Researcher: This site on the molecular chaperone DnaJ, from an unclassified Thalassotalea, mixes greasy side chains with charged and polar ones across strands and helices. A nanobody has to bury the first kind without stranding the others.

The target is: MNKYRLVLVTFSLFTALSANAKTSIGYDSVESALTALKSKQGAQFSQQGGWTIVAEQEDGDYVLWSFTPTEHDAHPAAVKRKIVEKDKQIHIEMTALCQASKSQCDALIEEFKLLNDKIRQSMSQQ

The starting nanobody is: QVQLQESGGGLVQPGGSLRLSCAASGTVLLKYGSGWYRQAPGKERELVASINYRGSTNYAESVEGRFTISRDNVKNTLYLQMNSLKPEDTAMYYCRDVLTQSWGQGTQVTVSS

Folding the sequences together gives this model.
């Protein structure tokens, strides 16, 4: 298992990747993340368009996981989105683990960035 | 498995009222943004009303003043109060969640004499 990509996603508008290098979904692999979530009290599972979706909470924050279906070009991949509610604002903290090629994983991350931008616009519009 | 379930549709006379409900379950939380859409036969699905995280609402021009969207975040339920119904309001009404981009299966509203 030496070909997957660990993706660092920061909250800042502009980036230096953190020298701390501990960016991840918090698990060594997509499979270990899914296994851990299946045993977690209160985690909710559903299917959407072949994707496995898991909702849970971390420190009172809503967390939405998206696991690729087998036929997805970036499979296996897990995208974690944590919704942080602070100062009457919503922030989406996204991390991902993608075990496919760089180009396939980059495409997945771009897809979710576009999705998050659309959602952020919907959440903040008057 | 159904994550969004609409109810409250039916047949009603012009000038009448209906209250639609959408119960969310599983992985869906409506509090981050949700809305009602409708689709009449032969037409594209259109936004009817939406409510964002802060509770700010938006309405299609054709329904403003007659319809009221509301949300109960404790019950995880979205509502649409429809008053002064017109035959033009006849459509399948769908609940949508913004965060998951999920749709319900729809509830039929028919306004006819």
């Amino acid at each position: 298992m030496n070909k997957y990509r660990l993706v660092l996603v920061t909250f800042s508008l502009f980036t230096a990747l953190s020298a701390n290098a501990k960016t991840s979904i918090g698990y060594d692999s997509v499979e270990s993340a899914l296994t851990a979530l299946k045993s977690k009290q209160g985690a909710q599972f559903s299917q959407q368009g072949g994707w496995t979706i898991v909702a849970e909470q971390e420190d009172g924050d809503y967390v939405l996981w998206s696991f690729t279906p087998t036929e997805h070009d970036a499979h296996p991949a897990a995208v974690k989105r944590k919704i942080v509610e602070k100062d009457k604002q919503i922030h989406i903290e996204m991390t991902a683990l993608c075990q496919a090629s760089k180009s396939q994983c980059d495409a997945l991350i771009e897809e979710f960035k576009l999705l998050n931008d659309k959602i952020r616009q919907s959440m903040s519009q008057q | 498995q159904v994550q969004l379930q609409e109810s409250g549709g039916g047949l009603v006379q012009p000038g009448g009222s209906l209250r639609l409900s959408c119960a969310a379950s599983g992985t869906v939380l409506l509090k981050y943004g949700s809305g009602w859409y409708r689709q009449a036969p032969g037409k594209e699905r259109e936004l009817v009303a939406s409510i964002n995280y802060r509770g700010s609402t938006n309405y299609a021009e054709s329904v403003e003043g007659r319809f009221t969207i509301s949300r109960d975040n404790v019950k995880n339920t979205l509502y649409l109060q429809m008053n002064s119904l017109k035959p033009e309001d006849t459509a399948m009404y769908y609940c949508r969640d913004v965060l998951t981009q999920s749709w319900g299966q729809g509830t039929q509203v028919t306004v006819s004499s």

Modeller: All the structures and binding effects we discuss are computed, and none is measured. Numbering runs sequentially along each chain, without an antibody scheme. Changed residues are the binder's, and the partners they touch are the target's.

Researcher: In CDR1, G26 grazes target Q44, L29 rests on Y62, and Y32 touches Y62, I83 and I90 and hydrogen-bonds to E85. Is G26N/L29F/Y32F expected to increase affinity?

Modeller: No, a decrease is expected, so the start remains the current lead. N26 hydrogen-bonds to Q44, but F29 leaves Y62, and F32 trades E85 and I90 for M123. Binder T27 also loses its hydrogen bond to S46, suggesting an unsettled loop.

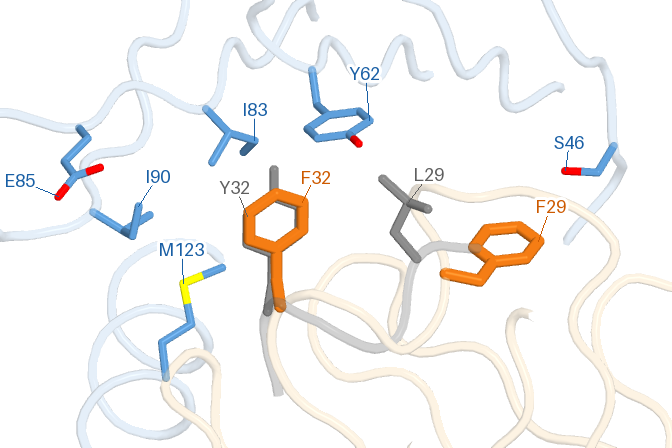
Y32F and L29F near target S46, Y62 and E85, with old side chains gray, new ones orange and target residues blue. Each close-up shows one of several predicted models, with close polar atoms joined by dashes; some don't hold up in repeat predictions, and the text doesn't count them.

Researcher: Y32 bonds to E85, N52 brushes M123 and Q126, and T100 touches L64, its backbone bonding to Q48. Is Y32F/N52T/T100L stronger, weaker or unchanged?

Modeller: Unchanged in the prediction, so it is dropped. F32 loses the hydrogen bond but keeps its packing, T52 stays peripheral, and L100 adds I53. The ring may matter more than its hydroxyl.

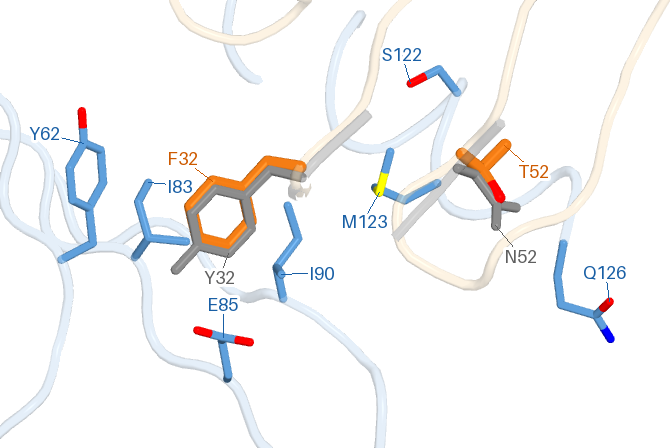
Y32F and N52T near target I83, E85 and M123.

Researcher: K31 forms a salt bridge with E85, R54 bonds to the K88 backbone, and S56 touches Q126. Does K31N/R54N/S56T bind more tightly or more loosely?

Modeller: Far more loosely, as modelled, with no reliable pose. Losing the salt bridge is a plausible cause, but the changes cannot be separated.

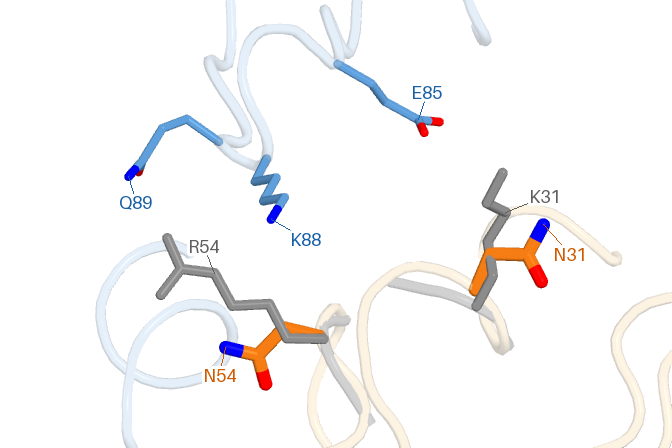
K31N and R54N laid onto the earlier pose, near target E85 and K88.

Researcher: L29 touches Y62, G33 has no steady partner, and R54 bonds to K88. Does L29P/G33Y/R54L leave binding better or worse?

Modeller: Better, by prediction, and this becomes the current lead. P29 has no steady contact, Y33 reaches I119 and S122, and L54 lies against K88 and M123. Binder N52 gains a bond to the S122 backbone. Covering more of the helix probably helps, though no single change can take the credit.

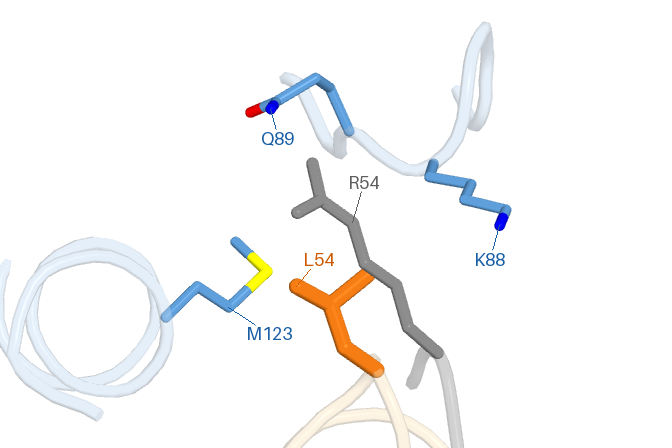
R54L near target K88, Q89 and M123.

Researcher: Y32 now touches I83, E85 and I90, Y33 covers I119 and S122, and S102 meets Q48. Is Y32H/Y33F/S102H bad news?

Modeller: Yes, predicted binding suffers. F33 adds K118 and H102 bonds to S46, while H32 keeps the E85 bond but no longer packs there. A smaller, more polar ring may suit the neighbouring isoleucines less well.

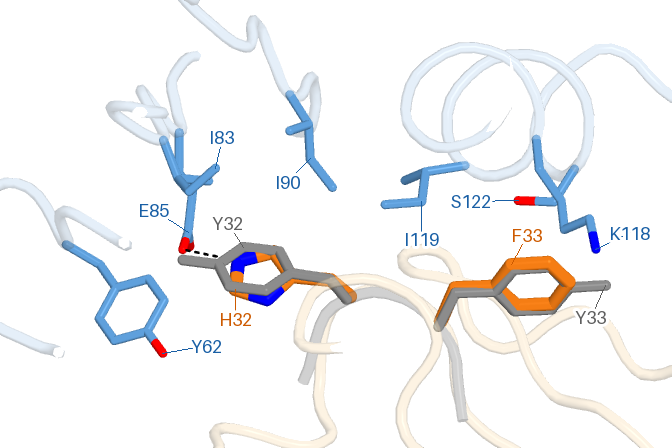
Y32H and Y33F near target I83, E85, I90 and I119.

Researcher: G26 only skims Q44 and A55. Should G26L raise affinity?

Modeller: Yes, an increase is expected, and the change is kept. L26 leans on Q44 and its backbone bonds to Y62. That may seat the loop better in this particular design, although a backbone bond does not require leucine.

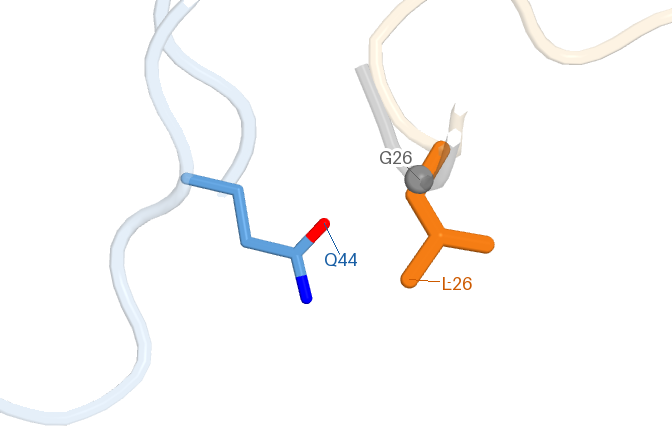
G26L beside target Q44.

Researcher: Y32 sits on I83, E85 and I90, L54 on K88 and M123, and S102 bonds to Q48. Where does Y32H/L54K/S102D fall: stronger, weaker or unchanged?

Modeller: Predicted far weaker, with no trustworthy pose. Lysine beside target K88 could be repelled, and histidine again replaces a larger ring, but these are guesses.

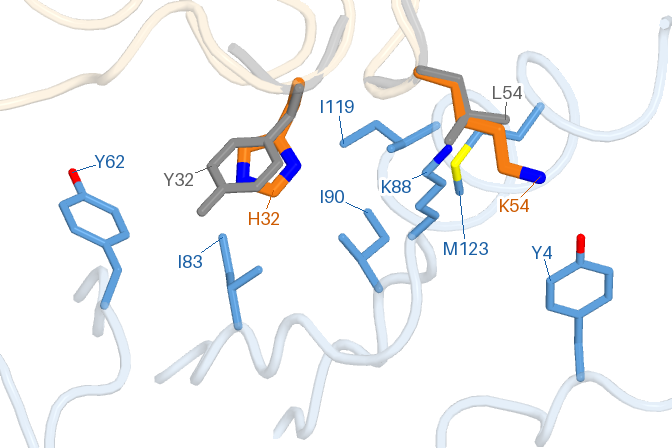
Y32H and L54K laid onto the earlier pose, near target I83, K88 and M123.

Researcher: V28 grazes Q48, N58 has no steady partner, and T100 brushes Q48 and L64. Is V28A/N58E/T100S tighter or looser?

Modeller: Tighter, as computed, so all three carry forward. A28 skims Y62, E58 has no stable contact, and S100 skims L64. The contacts do not explain the gain.

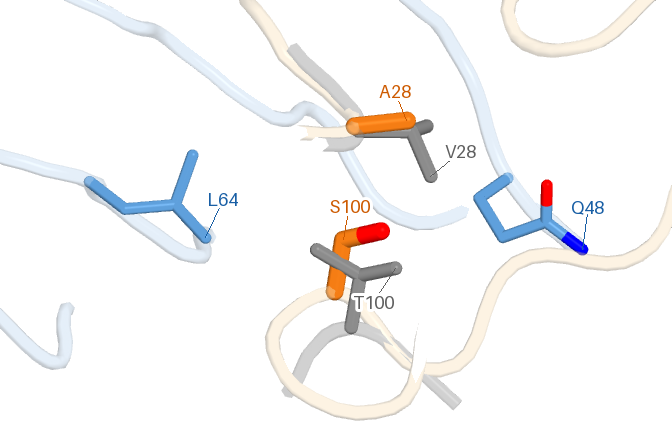
T100S and V28A near target Q48 and L64.

Researcher: Y33 covers K118, I119 and S122, and L54 touches K88 and M123. In CDR3, L99 nestles among L64, R81, I83 and I119. Is Y33H/L54Y/L99S better or worse?

Modeller: Neither; predicted binding is about equal, and the current lead stays. H33 bonds to the K118 backbone, Y54 moves to Q89, Q121 and S122, and S99 retains only a backbone bond to R81. New contacts may offset the lost packing.

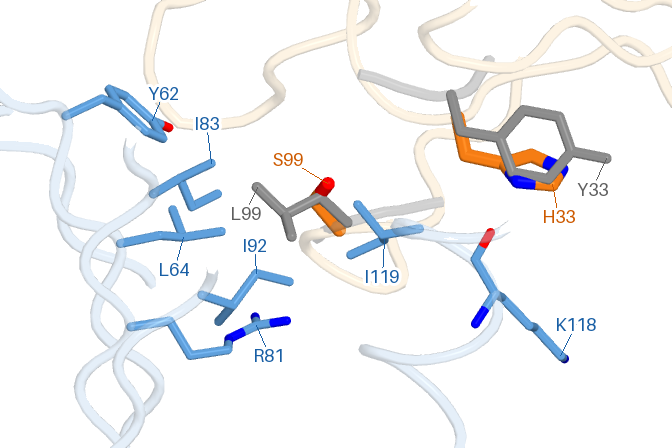
L99S and Y33H near target L64, R81, K118 and I119.

Researcher: L26 touches Q44, Y33 covers the helix, and V98 meets I119. Does L26G/Y33G/V98A hurt?

Modeller: Yes, modelled binding falls. G26 makes backbone bonds to Q44 and Y62, but G33 loses the helix and A98 only grazes L115 and I119. Uncovering hydrophobic target I119 is the likely cost.

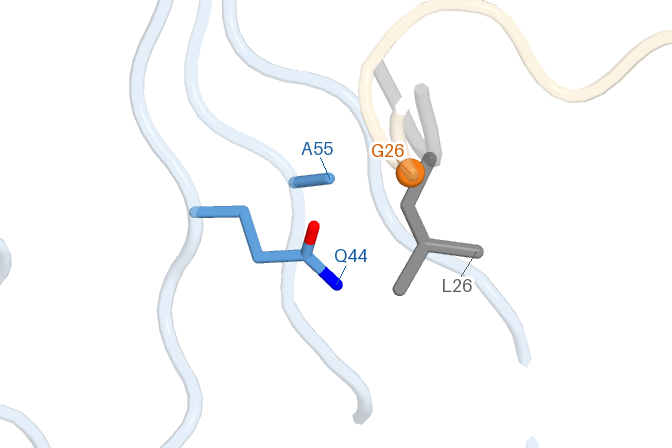
L26G near target Q44 and A55.

Researcher: T27 fits against Q44, F45, I53 and V54 and bonds to S46. Binder Y53 bonds to E85 and touches K88, I90 and M123, while L99 spans L64 to I119. Is T27P/Y53W/L99I expected to improve affinity?

Modeller: No, a large decrease is expected. P27 and W53 lose those hydrogen bonds, and I99 touches only I83. Proline has no hydroxyl, tryptophan is bulkier and isoleucine branches closer to the backbone, so all three loops may fit less well.

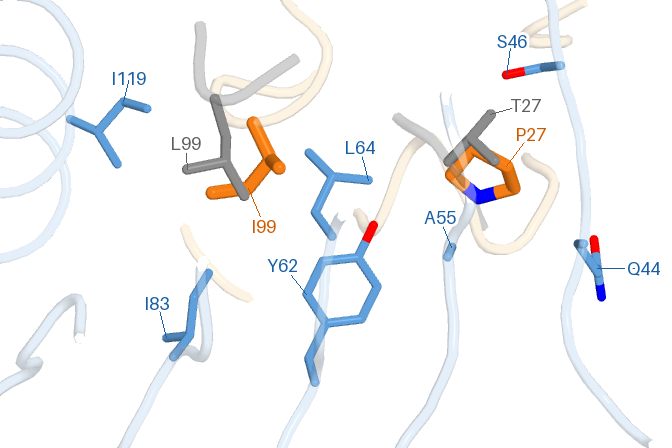
T27P and L99I near target S46, L64 and I83.

Researcher: T27 bonds to S46, N52 to the S122 backbone, and Y53 to E85. Is T27R/N52D/Y53M stronger, weaker or unchanged?

Modeller: Far weaker in the prediction. R27 bonds to Q48 instead, D52 loses steady contact, and M53 packs without bonding to E85. Losing these well-placed polar links together probably outweighs the new ones.

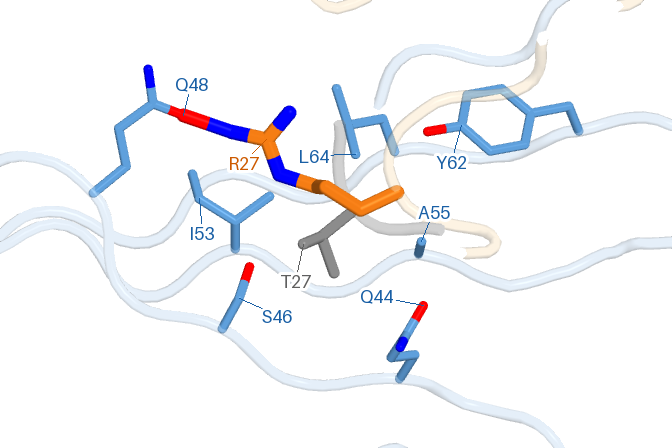
T27R near target S46, Q48 and I53.

Researcher: Y32 lies on I83 and I90 and bonds to E85. Does Y32F alone tighten or loosen binding?

Modeller: Neither; it is predicted to bind about as well, and tyrosine stays. F32 keeps the same packing without the hydrogen bond, so the hydroxyl appears dispensable. Binder K31 and Y53 may already satisfy E85.

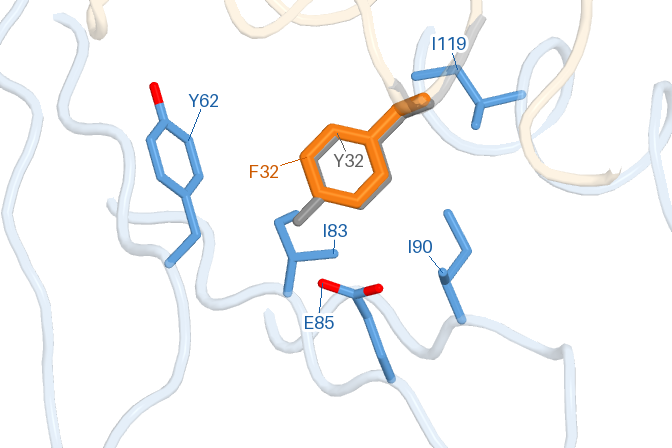
Y32F near target I83, E85 and I90.

Researcher: L26 touches Q44, while Y32 and L99 share target I83. Is L26G/Y32D/L99I trouble for binding?

Modeller: Yes, predicted binding drops sharply, and no dependable pose emerges. Aspartate would remove the ring and put a negative charge near target E85, a plausible cause that this step does not isolate.

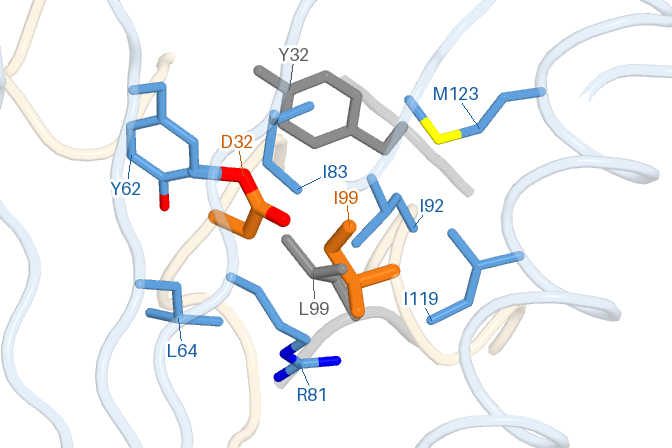
L99I and Y32D near target L64, R81, I83 and I119.

Researcher: L26 meets Q44, T27 bonds to S46, and S102 now just brushes Q48. Is L26I/T27W/S102Y better or worse?

Modeller: Worse, as modelled. I26 adds A55 and Y102 rests on Q48, while W27 swaps the S46 bond for one to the Q44 backbone and loses V54. This strand surface may prefer compact threonine to a big ring.

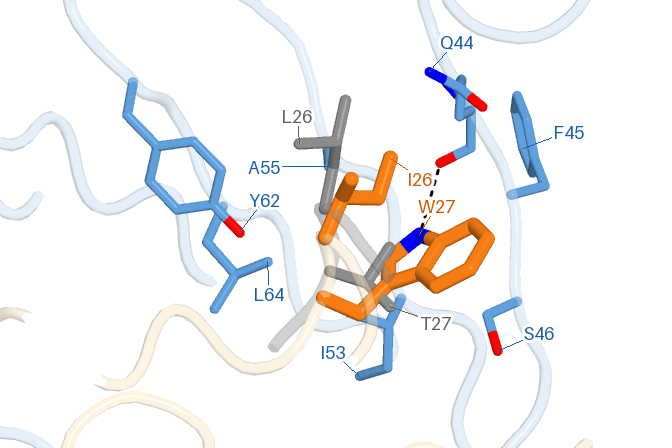
T27W and L26I near target Q44, F45, S46 and A55.

Researcher: L26 touches Q44, Y33 covers K118, I119 and S122, and S100 skims L64. Should L26G/Y33L/S100I increase affinity?

Modeller: No, a decrease is expected. G26 keeps the Y62 bond, L33 keeps the same partners, and I100 presses on L64. The contacts give no clear reason, though leucine may cover the helix less well than a flat ring.

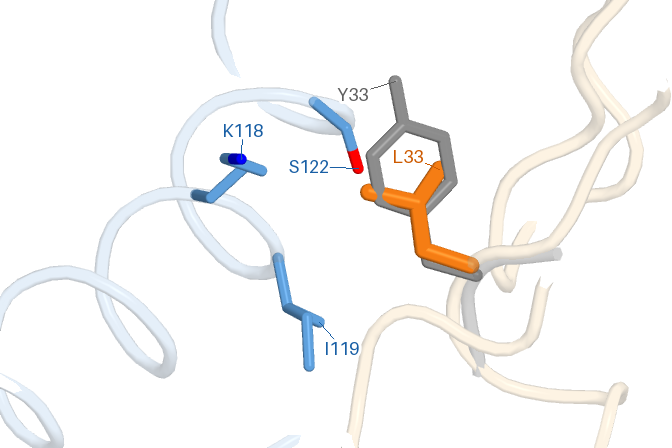
Y33L near target K118, I119 and S122.

Researcher: Y32 lays its ring across I83, E85 and I90. How would you class Y32N: stronger, weaker or unchanged?

Modeller: Far weaker, by prediction. N32 hardly reaches any of them. Since phenylalanine is tolerated, the loss points to ring packing as this position's main contribution.

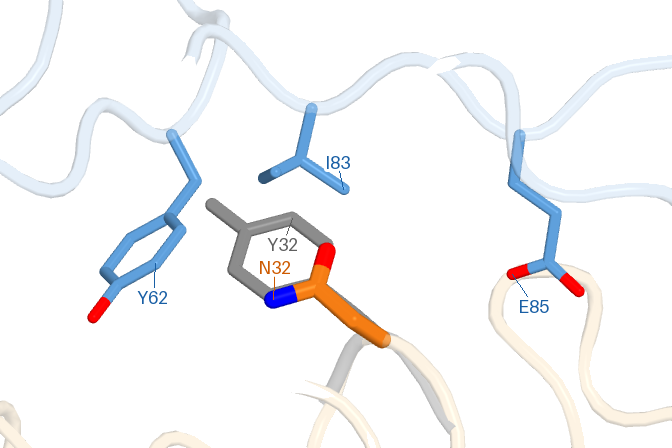
Y32N near target Y62, I83 and E85, with the old binder laid onto the new pose.

Researcher: L26 rests on Q44, its backbone bonded to Y62. Is L26G alone tighter or looser?

Modeller: Neither; computed binding is about the same, and leucine stays. G26 bonds through its backbone to both Q44 and Y62, perhaps replacing the lost packing. Leucine's earlier advantage seems to depend on the surrounding sequence.

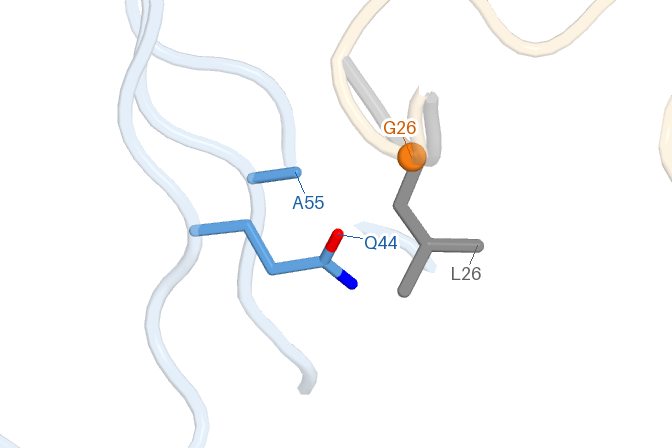
L26G near target Q44 and A55.

Researcher: Y32 covers I83, E85 and I90, Y33 the helix, and L99 touches L64, R81, I83 and I119. Is Y32R/Y33P/L99I bad news?

Modeller: Yes, predicted binding suffers greatly, with no credible pose. Removing both rings probably strips away central packing, and proline may distort the backbone.

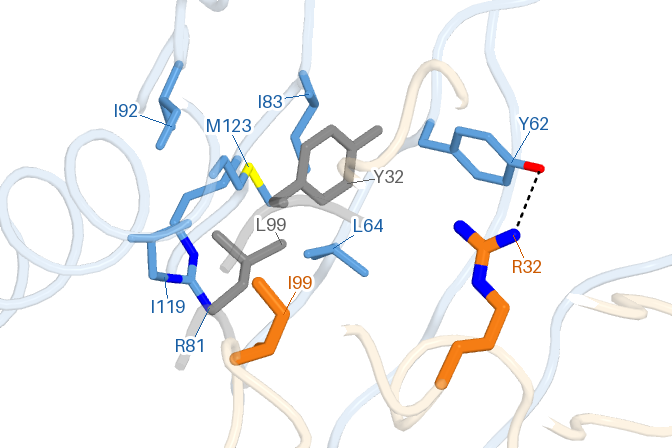
L99I and Y32R near target L64, R81, I83 and I119.

Researcher: Which design comes out best overall?

Modeller: The one carrying G26L/V28A/L29P/G33Y/R54L/N58E/T100S. It is predicted to bind far better than the start, with a confidently modelled interface.

Its sequence is: QVQLQESGGGLVQPGGSLRLSCAASLTAPLKYYSGWYRQAPGKERELVASINYLGSTEYAESVEGRFTISRDNVKNTLYLQMNSLKPEDTAMYYCRDVLSQSWGQGTQVTVSS

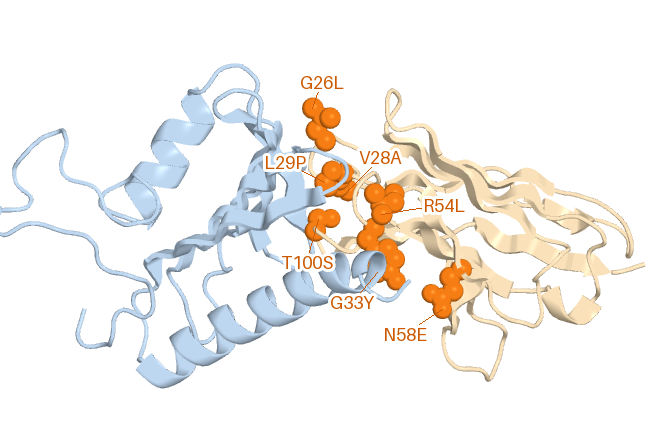
The final complex, with the target pale blue, the binder pale orange and side chains that differ from the start as orange spheres.

Researcher: So what does this target want from a binder?

Modeller: The predictions most clearly favor tyrosine or phenylalanine at binder position 32, against target I83 and I90. From combined changes, they also favor a ring at 33 and hydrophobic bulk at 54 and 98, covering the helix from K118 to M123. Around that core, they favor compact T27 bonding to S46, N52 bonding to the S122 backbone, and K31 and Y53 pairing with E85.

Binder L99 links the target's strands and helix, though serine is tolerated alongside other changes, and position 26 accepts leucine or glycine in the final design. The predictions argue against small polar or charged residues at 32. Less certainly, because these never appear alone, they disfavor proline or bulky residues at 27, losing the ring at 33, and isoleucine at 99.